# Side-chain changes in a nanobody against UPF0235 protein CMM34_02540

The target was UPF0235 protein CMM34_02540 from a Rhodospirillaceae bacterium.

Target sequence: MKNRPFTPIRDGILLDVRATANSSRVGLFGIYVDDHSNRSLRIAVQAPATKGDANKAIIKQLSKICGVPPSRITLIVGGTSRNKHFQVVGDPIALTQAFNLAVSSEFAIAERVAE

Starting nanobody: EVQLQASGGGLVQAGGSLRLSCAASGRTISDYVMAWFRQAPGKEREFVTAILLFDGSTSYTDSVKGRFTISRDNAKNTVYLEMNSLKPEDTAVYYCATRDIVTRDDSELREPKKYWGQGTQVTVSS

Folding the sequences together gives this model.
């Protein structure tokens, strides 16, 4: 059971993603929880679900979120699945902080203040 | 529906401290993020800090790290922002906000509703 979509490792983090391809909406959309209480980041991309296109678009989104180049992000498992597992190379503490900030600030992106 | 009540603002001299509160009502928010934003006159609203309620993880914007602390009291459904070593640059209206960030069904990509409290004014005099 994973309480977080990321796991620190020696050279970075392992990152769990729940992907939506061919979406009119792009970005980070919170956390998905499966039947086993495992948590994944919800990422949506415009690219179609054809092999490779969505995965490349997801890597670009992750690169933007955590501030590392795409070459440091590798899809380990789930090339054709909505449940994808990436390795991100970098400082595990800095990477974890970047994704926590993204989840918190992206979901607090202001709609117009209700008055 | 979730209703948020922010309080604790006021006037304080530079170097001083304030504690803001954000009380939530209306429904259980254990899967929500609770966040503080601030807006100074003539500027866009900016993120200050947040806490992920399911595991207590916190995030801070760089300009407040080491000075501000977000915390929660789950029994009171309340989040606090302790602001220490306040600077004139911290002067703003502070807003708490919350949003459900967890889903068990993502067959359709929909954003959960964001809820905003009324602002509370913080003024830091030099």
């Amino acid at each position: 059971m994973k309480n977080r979509p990321f796991t620190p490792i020696r050279d970075g983090i392992l990152l769990d993603v729940r992907a939506t391809a061919n979406s009119s909406r792009v970005g980070l959309f919170g956390i998905y929880v499966d039947d086993h209480s495992n948590r994944s980041l919800r990422i949506a991309v415009q690219a179609p679900a054809t092999k490779g296109d969505a995965n490349k678009a997801i890597i670009k989104q992750l690169s933007k979120i955590c501030g590392v180049p795409p070459s440091r992000i590798t899809l380990i498992v789930g090339g054709t699945s909505r449940n994808k597992h990436f390795q991100v190379v970098g400082d595990p503490i800095a990477l974890t902080q970047a994704f926590n900030l993204a989840v918190s600030s992206e979901f607090a992106i202001a709609e117009r203040v209700a008055e | 529906e979730v209703q948020l009540q922010a309080s604790g603002g006021g006037l304080v001299q530079a170097g001083g401290s304030l504690r803001l509160s954000c009380a939530a009502s209306g429904r259980t928010i254990s899967d929500y993020v609770m966040a503080w934003f601030r807006q100074a006159p003539g500027k866009e609203r900016e993120f200050v800090t947040a806490i992920l309620l399911f595991d207590g993880s916190t995030s801070y914007t760089d300009s407040v790290k080491g000075r501000f602390t977000i915390s929660r009291d789950n029994a009171k459904n309340t989040v606090y922002l302790e602001m220490n070593s306040l600077k004139p640059e911290d002067t703003a209206v502070y807003y708490c906000a919350t949003r459900d960030i967890v889903t068990r069904d993502d067959s359709e990509l929909r954003e959960p509703k964001k809820y905003w409290g009324q602002g509370t004014q913080v003024t830091v005099s030099s």

The site spanned a strand carrying target F29 to V33, a helix and loop from N100 to R112, and several arginines. The binder's CDR3 paired with the strand through backbone hydrogen bonds, CDR2 reached target R4, and framework phenylalanines met the helix and loop. Numbering runs sequentially along each chain and follows no antibody scheme.

All structures and outcomes here were computed, so each verdict reflects a prediction rather than a measured affinity.

## 1. T103->V

The CDR3 change T103->V was predicted to be deleterious relative to the starting design. Valine kept the backbone hydrogen bonds to target I31 and V33, still touched R42, and added contact with Y32. Elsewhere, binder D106 settled against target R18, while binder F47 lost target S105. These small shifts did not clearly explain the decline.

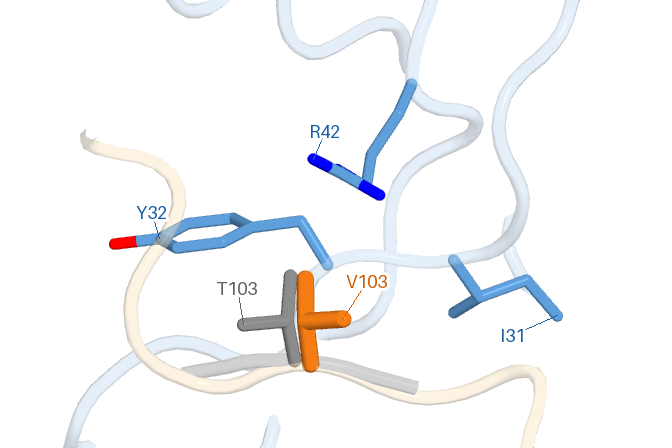
T103->V beside target I31, Y32 and R42, with the old side chain gray, the new one orange and target residues blue. These views use one predicted model apiece and draw its polar contacts as dashes; the discussion ignores those that don't recur across predictions.

## 2. L53->W and T103->V

With L53->W in CDR2 accompanying T103->V, computed binding went down from the starting level. Neither leucine nor tryptophan at 53 made lasting contact with the target, and the valine behaved as before. A new salt bridge between binder D31 and target R39 was evidently not enough to compensate.

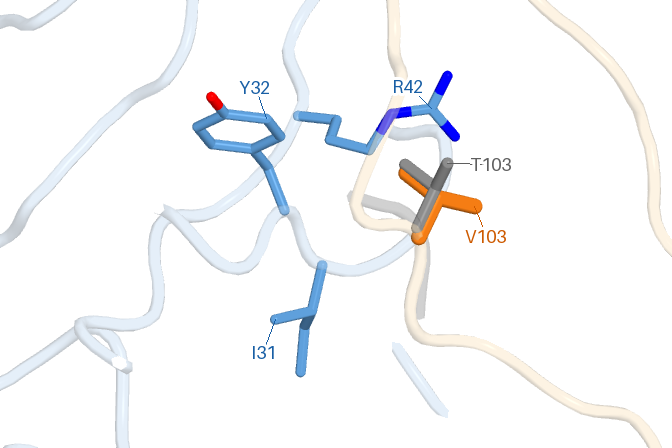
T103->V in the double mutant, with target I31, Y32 and R42.

## 3. R99->P

Predicted affinity decreased with R99->P in CDR3. The arginine had rested against target F107 and hydrogen-bonded to its backbone, whereas the mutant could not be placed reliably. Proline cannot donate that bond and restricts the backbone, either of which may have unsettled the loop.

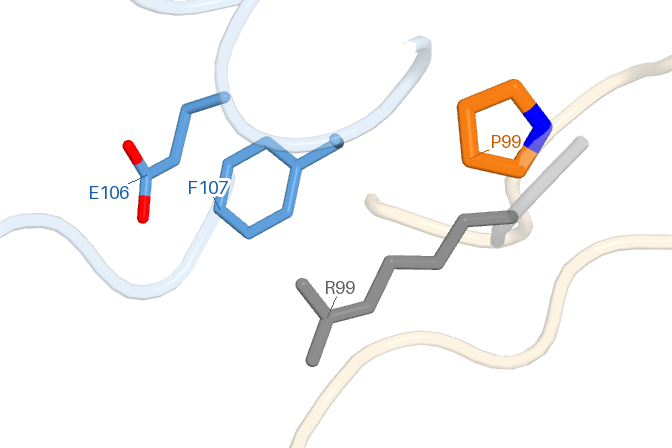
R99->P near target E106 and F107.

## 4. I29->L

In CDR1, I29->L was predicted to be neutral. Neither isomer engaged the target consistently, which probably explained the tolerance. The salt bridge from binder D31 to target R39 appeared again without evident benefit, and the starting design remained the running best.

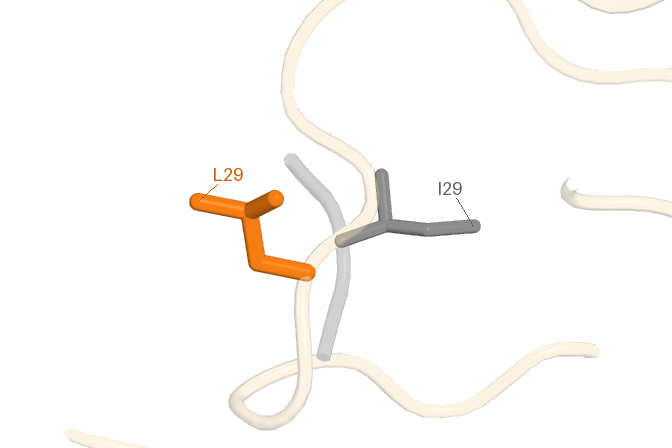
I29->L, with the old binder laid onto the new pose and no target residue near enough to draw.

## 5. R104->W

The CDR3 mutant R104->W was expected to be a much weaker binder. Arginine had lain against target V33, beside the paired backbones, and with tryptophan no dependable binding mode emerged. A rigid, bulky ring may have fitted poorly where a flexible chain had served, although the lost charge could also have mattered.

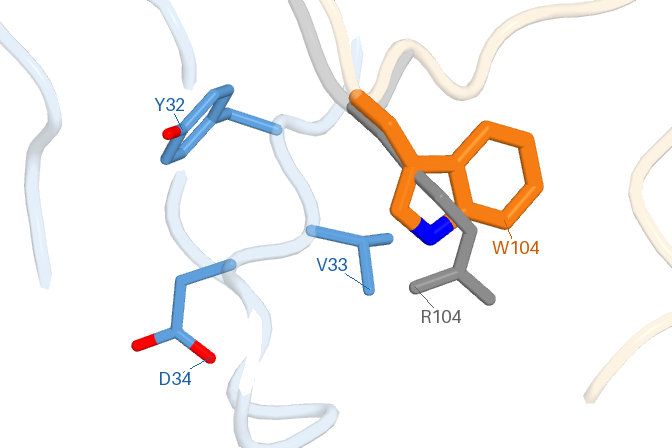
R104->W alongside target Y32, V33 and D34.

## 6. K113->P

Computed binding held steady with K113->P in CDR3. Neither residue had a persistent target partner, and the only new contact was binder D106 leaning on target R18. This part of the loop seemed to tolerate proline, but the change was not kept.

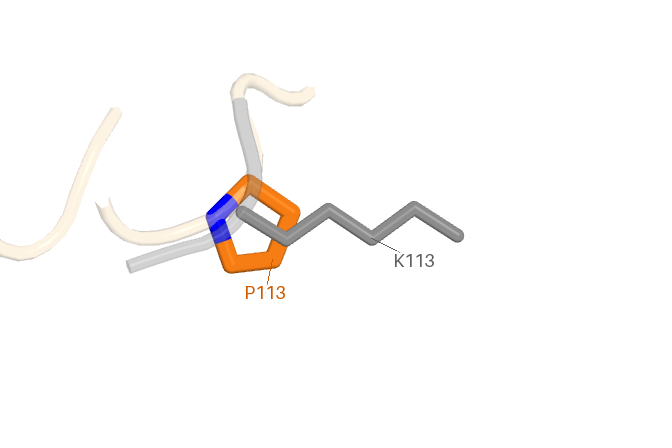
K113->P, with no target residue close enough to show.

## 7. D100->R

Predicted affinity increased greatly with D100->R in CDR3, and this mutant became the running best. Neither side chain touched the target steadily, so direct contacts did not explain the gain. Reversing the charge might have favored the bound shape of CDR3 or altered longer-range electrostatics.

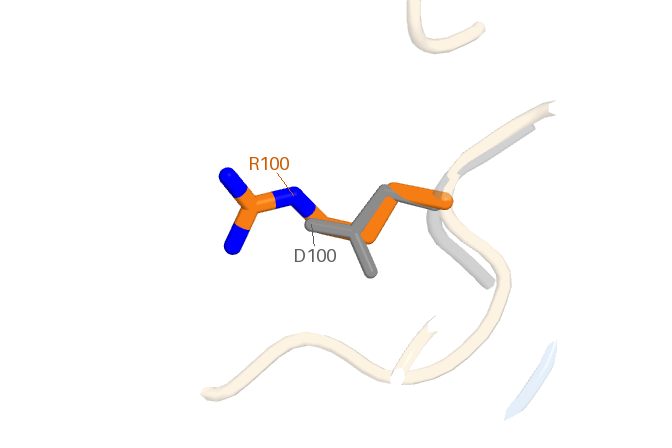
D100->R, with no target residue within drawing distance.

## 8. T103->V and E111->P

Added to the R100 design, T103->V and E111->P were predicted to be beneficial, and both were carried forward. Valine preserved the backbone bonds to target I31 and V33, replacing threonine's hydrogen bond to R42 in this background with a packing contact. Binder E111 had only grazed target R25, and proline grazed R25 and R112.

Binder S57 and R99 regained hydrogen bonds to target R4 and the F107 backbone, respectively, while binder L109 traded a backbone hydrogen bond to target R25 for packing. Proline may have stiffened CDR3 usefully. Valine alone had been unfavorable earlier, but neither change was tested separately alongside R100, so the credit stayed with the pair.

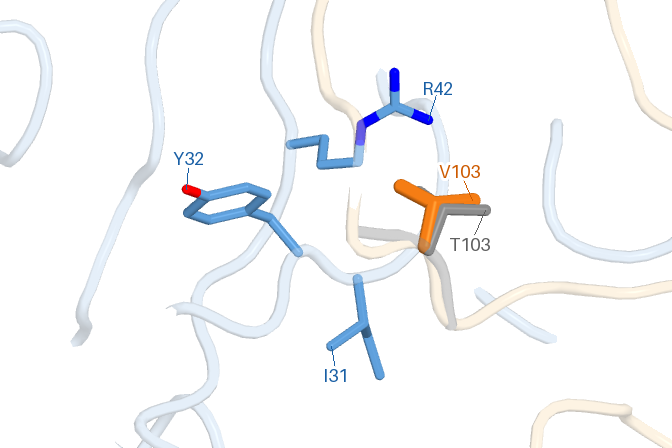
T103->V in this mutant, next to target I31, Y32 and R42.

## 9. R110->W

The CDR3 change R110->W lowered computed binding relative to the new running best. Arginine had sat close to the similarly charged target R25, which tryptophan merely brushed. Binder R99 also lost its hydrogen bond to the target F107 backbone, perhaps outweighing any relief from charge repulsion.

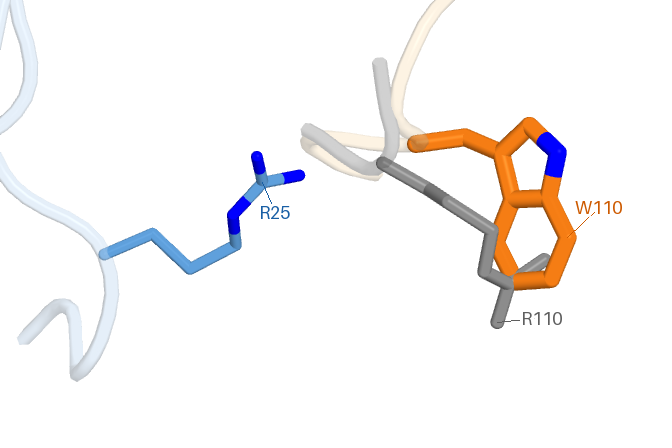
R110->W beside target R25.

## 10. D55->Q and K114->E

Predicted affinity was essentially unchanged by D55->Q in CDR2 with K114->E in CDR3, and neither was retained. Glutamine exchanged the salt bridge to target R4 for glancing contacts around it, and binder S57 and R99 lost their hydrogen bonds to the target. Where lysine had skimmed target F107, glutamate lay against F107 and A108 and hydrogen-bonded to the A108 backbone. Binder R110 also no longer sat near target R25. Gains and losses may have cancelled.

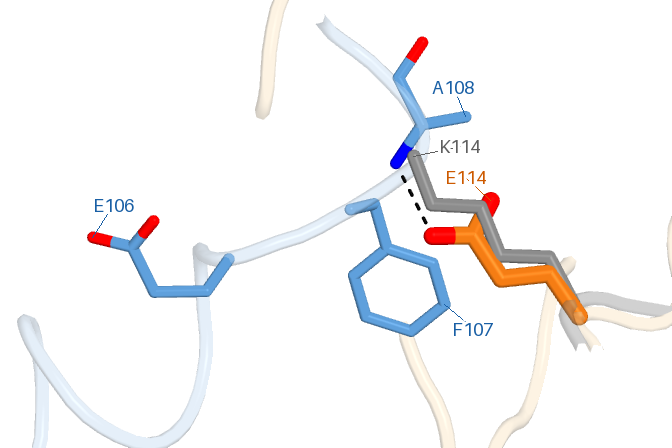
K114->E with target E106, F107 and A108.

## 11. S57->G and Y115->T

The mutant combining S57->G in CDR2 and Y115->T in CDR3 was expected to be a weaker binder. Glycine lacked the hydroxyl of serine, gave up the hydrogen bond to target R4, and scarcely reached N100. Position 115 held no steady target contact either way. Binder S59 lost its bond to the target L101 backbone, although binder L52 and K114 gained contacts with target S104 and E111. Loosened CDR2 hydrogen bonding was a plausible cause, but the changes were not separated.

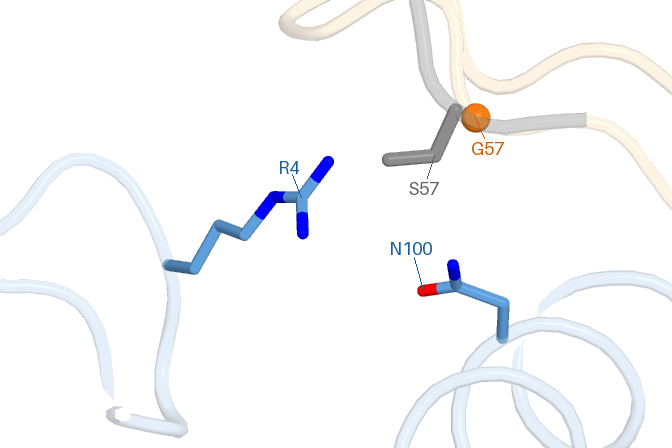
S57->G near target R4 and N100.

## 12. D55->R and P111->E

Together, D55->R and the reversion P111->E were predicted to be strongly deleterious. The aspartate had formed a salt bridge with target R4, and the proline had made only marginal contacts. The mutant yielded no trustworthy model of the complex. Arginine facing arginine could have been repulsive, and removing proline may have added to the cost.

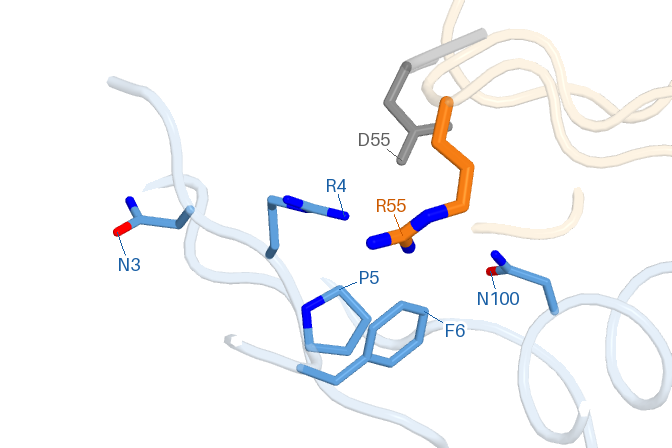
D55->R among target N3, R4, P5, F6 and N100.

## 13. L109->Y and P111->I

Computed binding went down with the CDR3 changes L109->Y and P111->I. Leucine had nestled against target R25 and F29, whereas tyrosine instead touched and hydrogen-bonded to T20. Isoleucine made only faint contact with target R25 and A110, and binder R110 was no longer close to R25. The new polar bond may not have repaid the lost hydrophobic packing or loop rigidity.

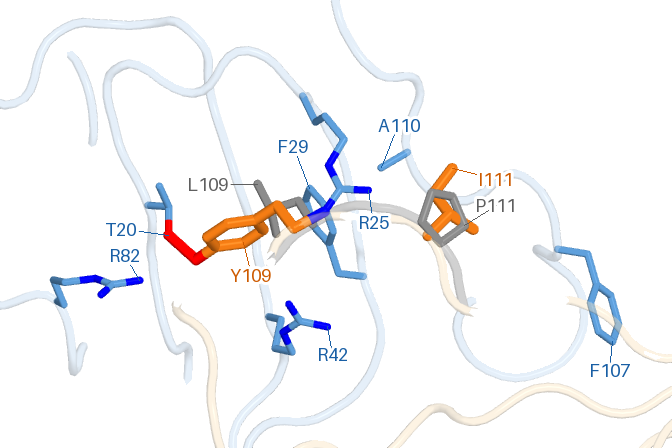
L109->Y and P111->I with surrounding target residues, including T20, R25, F29 and A110.

## 14. D55->G and R110->K

With D55->G and R110->K, predicted affinity decreased sharply. Neither new residue engaged the target steadily, so the salt bridge to target R4 disappeared along with the like-charge approach to R25. Binder S57, F47 and F54 lost contacts with target R4, L101 and R39, respectively. New contacts from binder D31 and L52 apparently fell short. Mutant 10 had tolerated losing the R4 bridge, so glycine's flexibility, the lysine or the absence of compensation from E114 may have contributed.

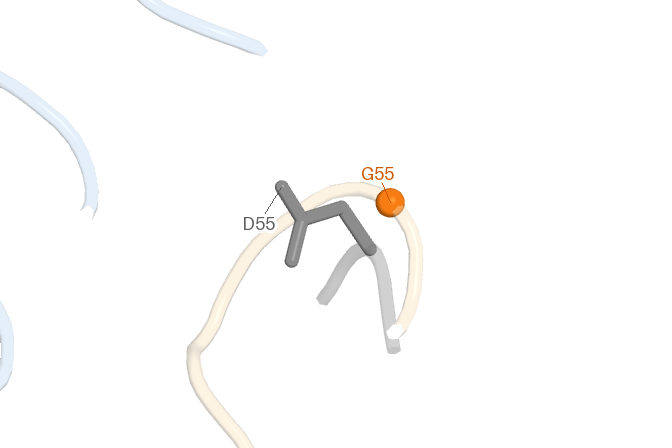
D55->G, with the old binder overlaid on the new pose and no target residue close enough to draw.

## 15. V33->W

The binder's CDR1 change V33->W was predicted to be highly deleterious. Valine had fitted against target S104 in the helix, but tryptophan found no stable partner and the binder shifted position. Binder S57 and S59 lost their hydrogen bonds to target R4 and L101. The ring was probably too large for this space.

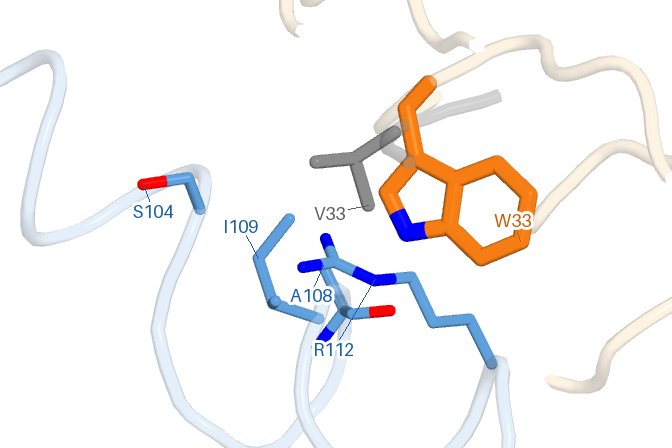
V33->W near target S104, A108, I109 and R112.

## The resulting design

The overall best was mutant 8, carrying D100->R, T103->V and E111->P. It was expected to be a much stronger binder than the starting nanobody, and its interface was modelled with confidence.

Final sequence: EVQLQASGGGLVQAGGSLRLSCAASGRTISDYVMAWFRQAPGKEREFVTAILLFDGSTSYTDSVKGRFTISRDNAKNTVYLEMNSLKPEDTAVYYCATRRIVVRDDSELRPPKKYWGQGTQVTVSS

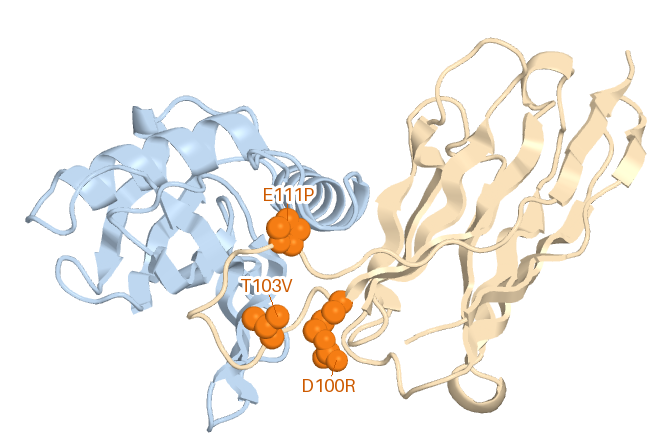
The whole final complex, with the target pale blue, the binder pale orange and side chains that differ from the start as orange spheres.

## What this target wants

The predictions favored a CDR3 that paired with the target strand through the backbone of binder residues 101 and 103. Around it, binder D106 formed salt bridges with target R18 and R82, and L109 covered target F29. Binder A35, F37, A97 and R99 surrounded target F107, while F47 and S59 held target L101. In CDR2, an acid at 55 and a small hydroxyl at 57 suited target R4.

The models also preferred arginine to aspartate at binder position 100, despite no steady target contact, and in that setting favored V103 together with P111. They disfavored tryptophan in place of the binder's compact V33 or flexible R104 and R110, proline at 99, and combinations that gave up the contacts with target R4 or F29 without adequate replacement.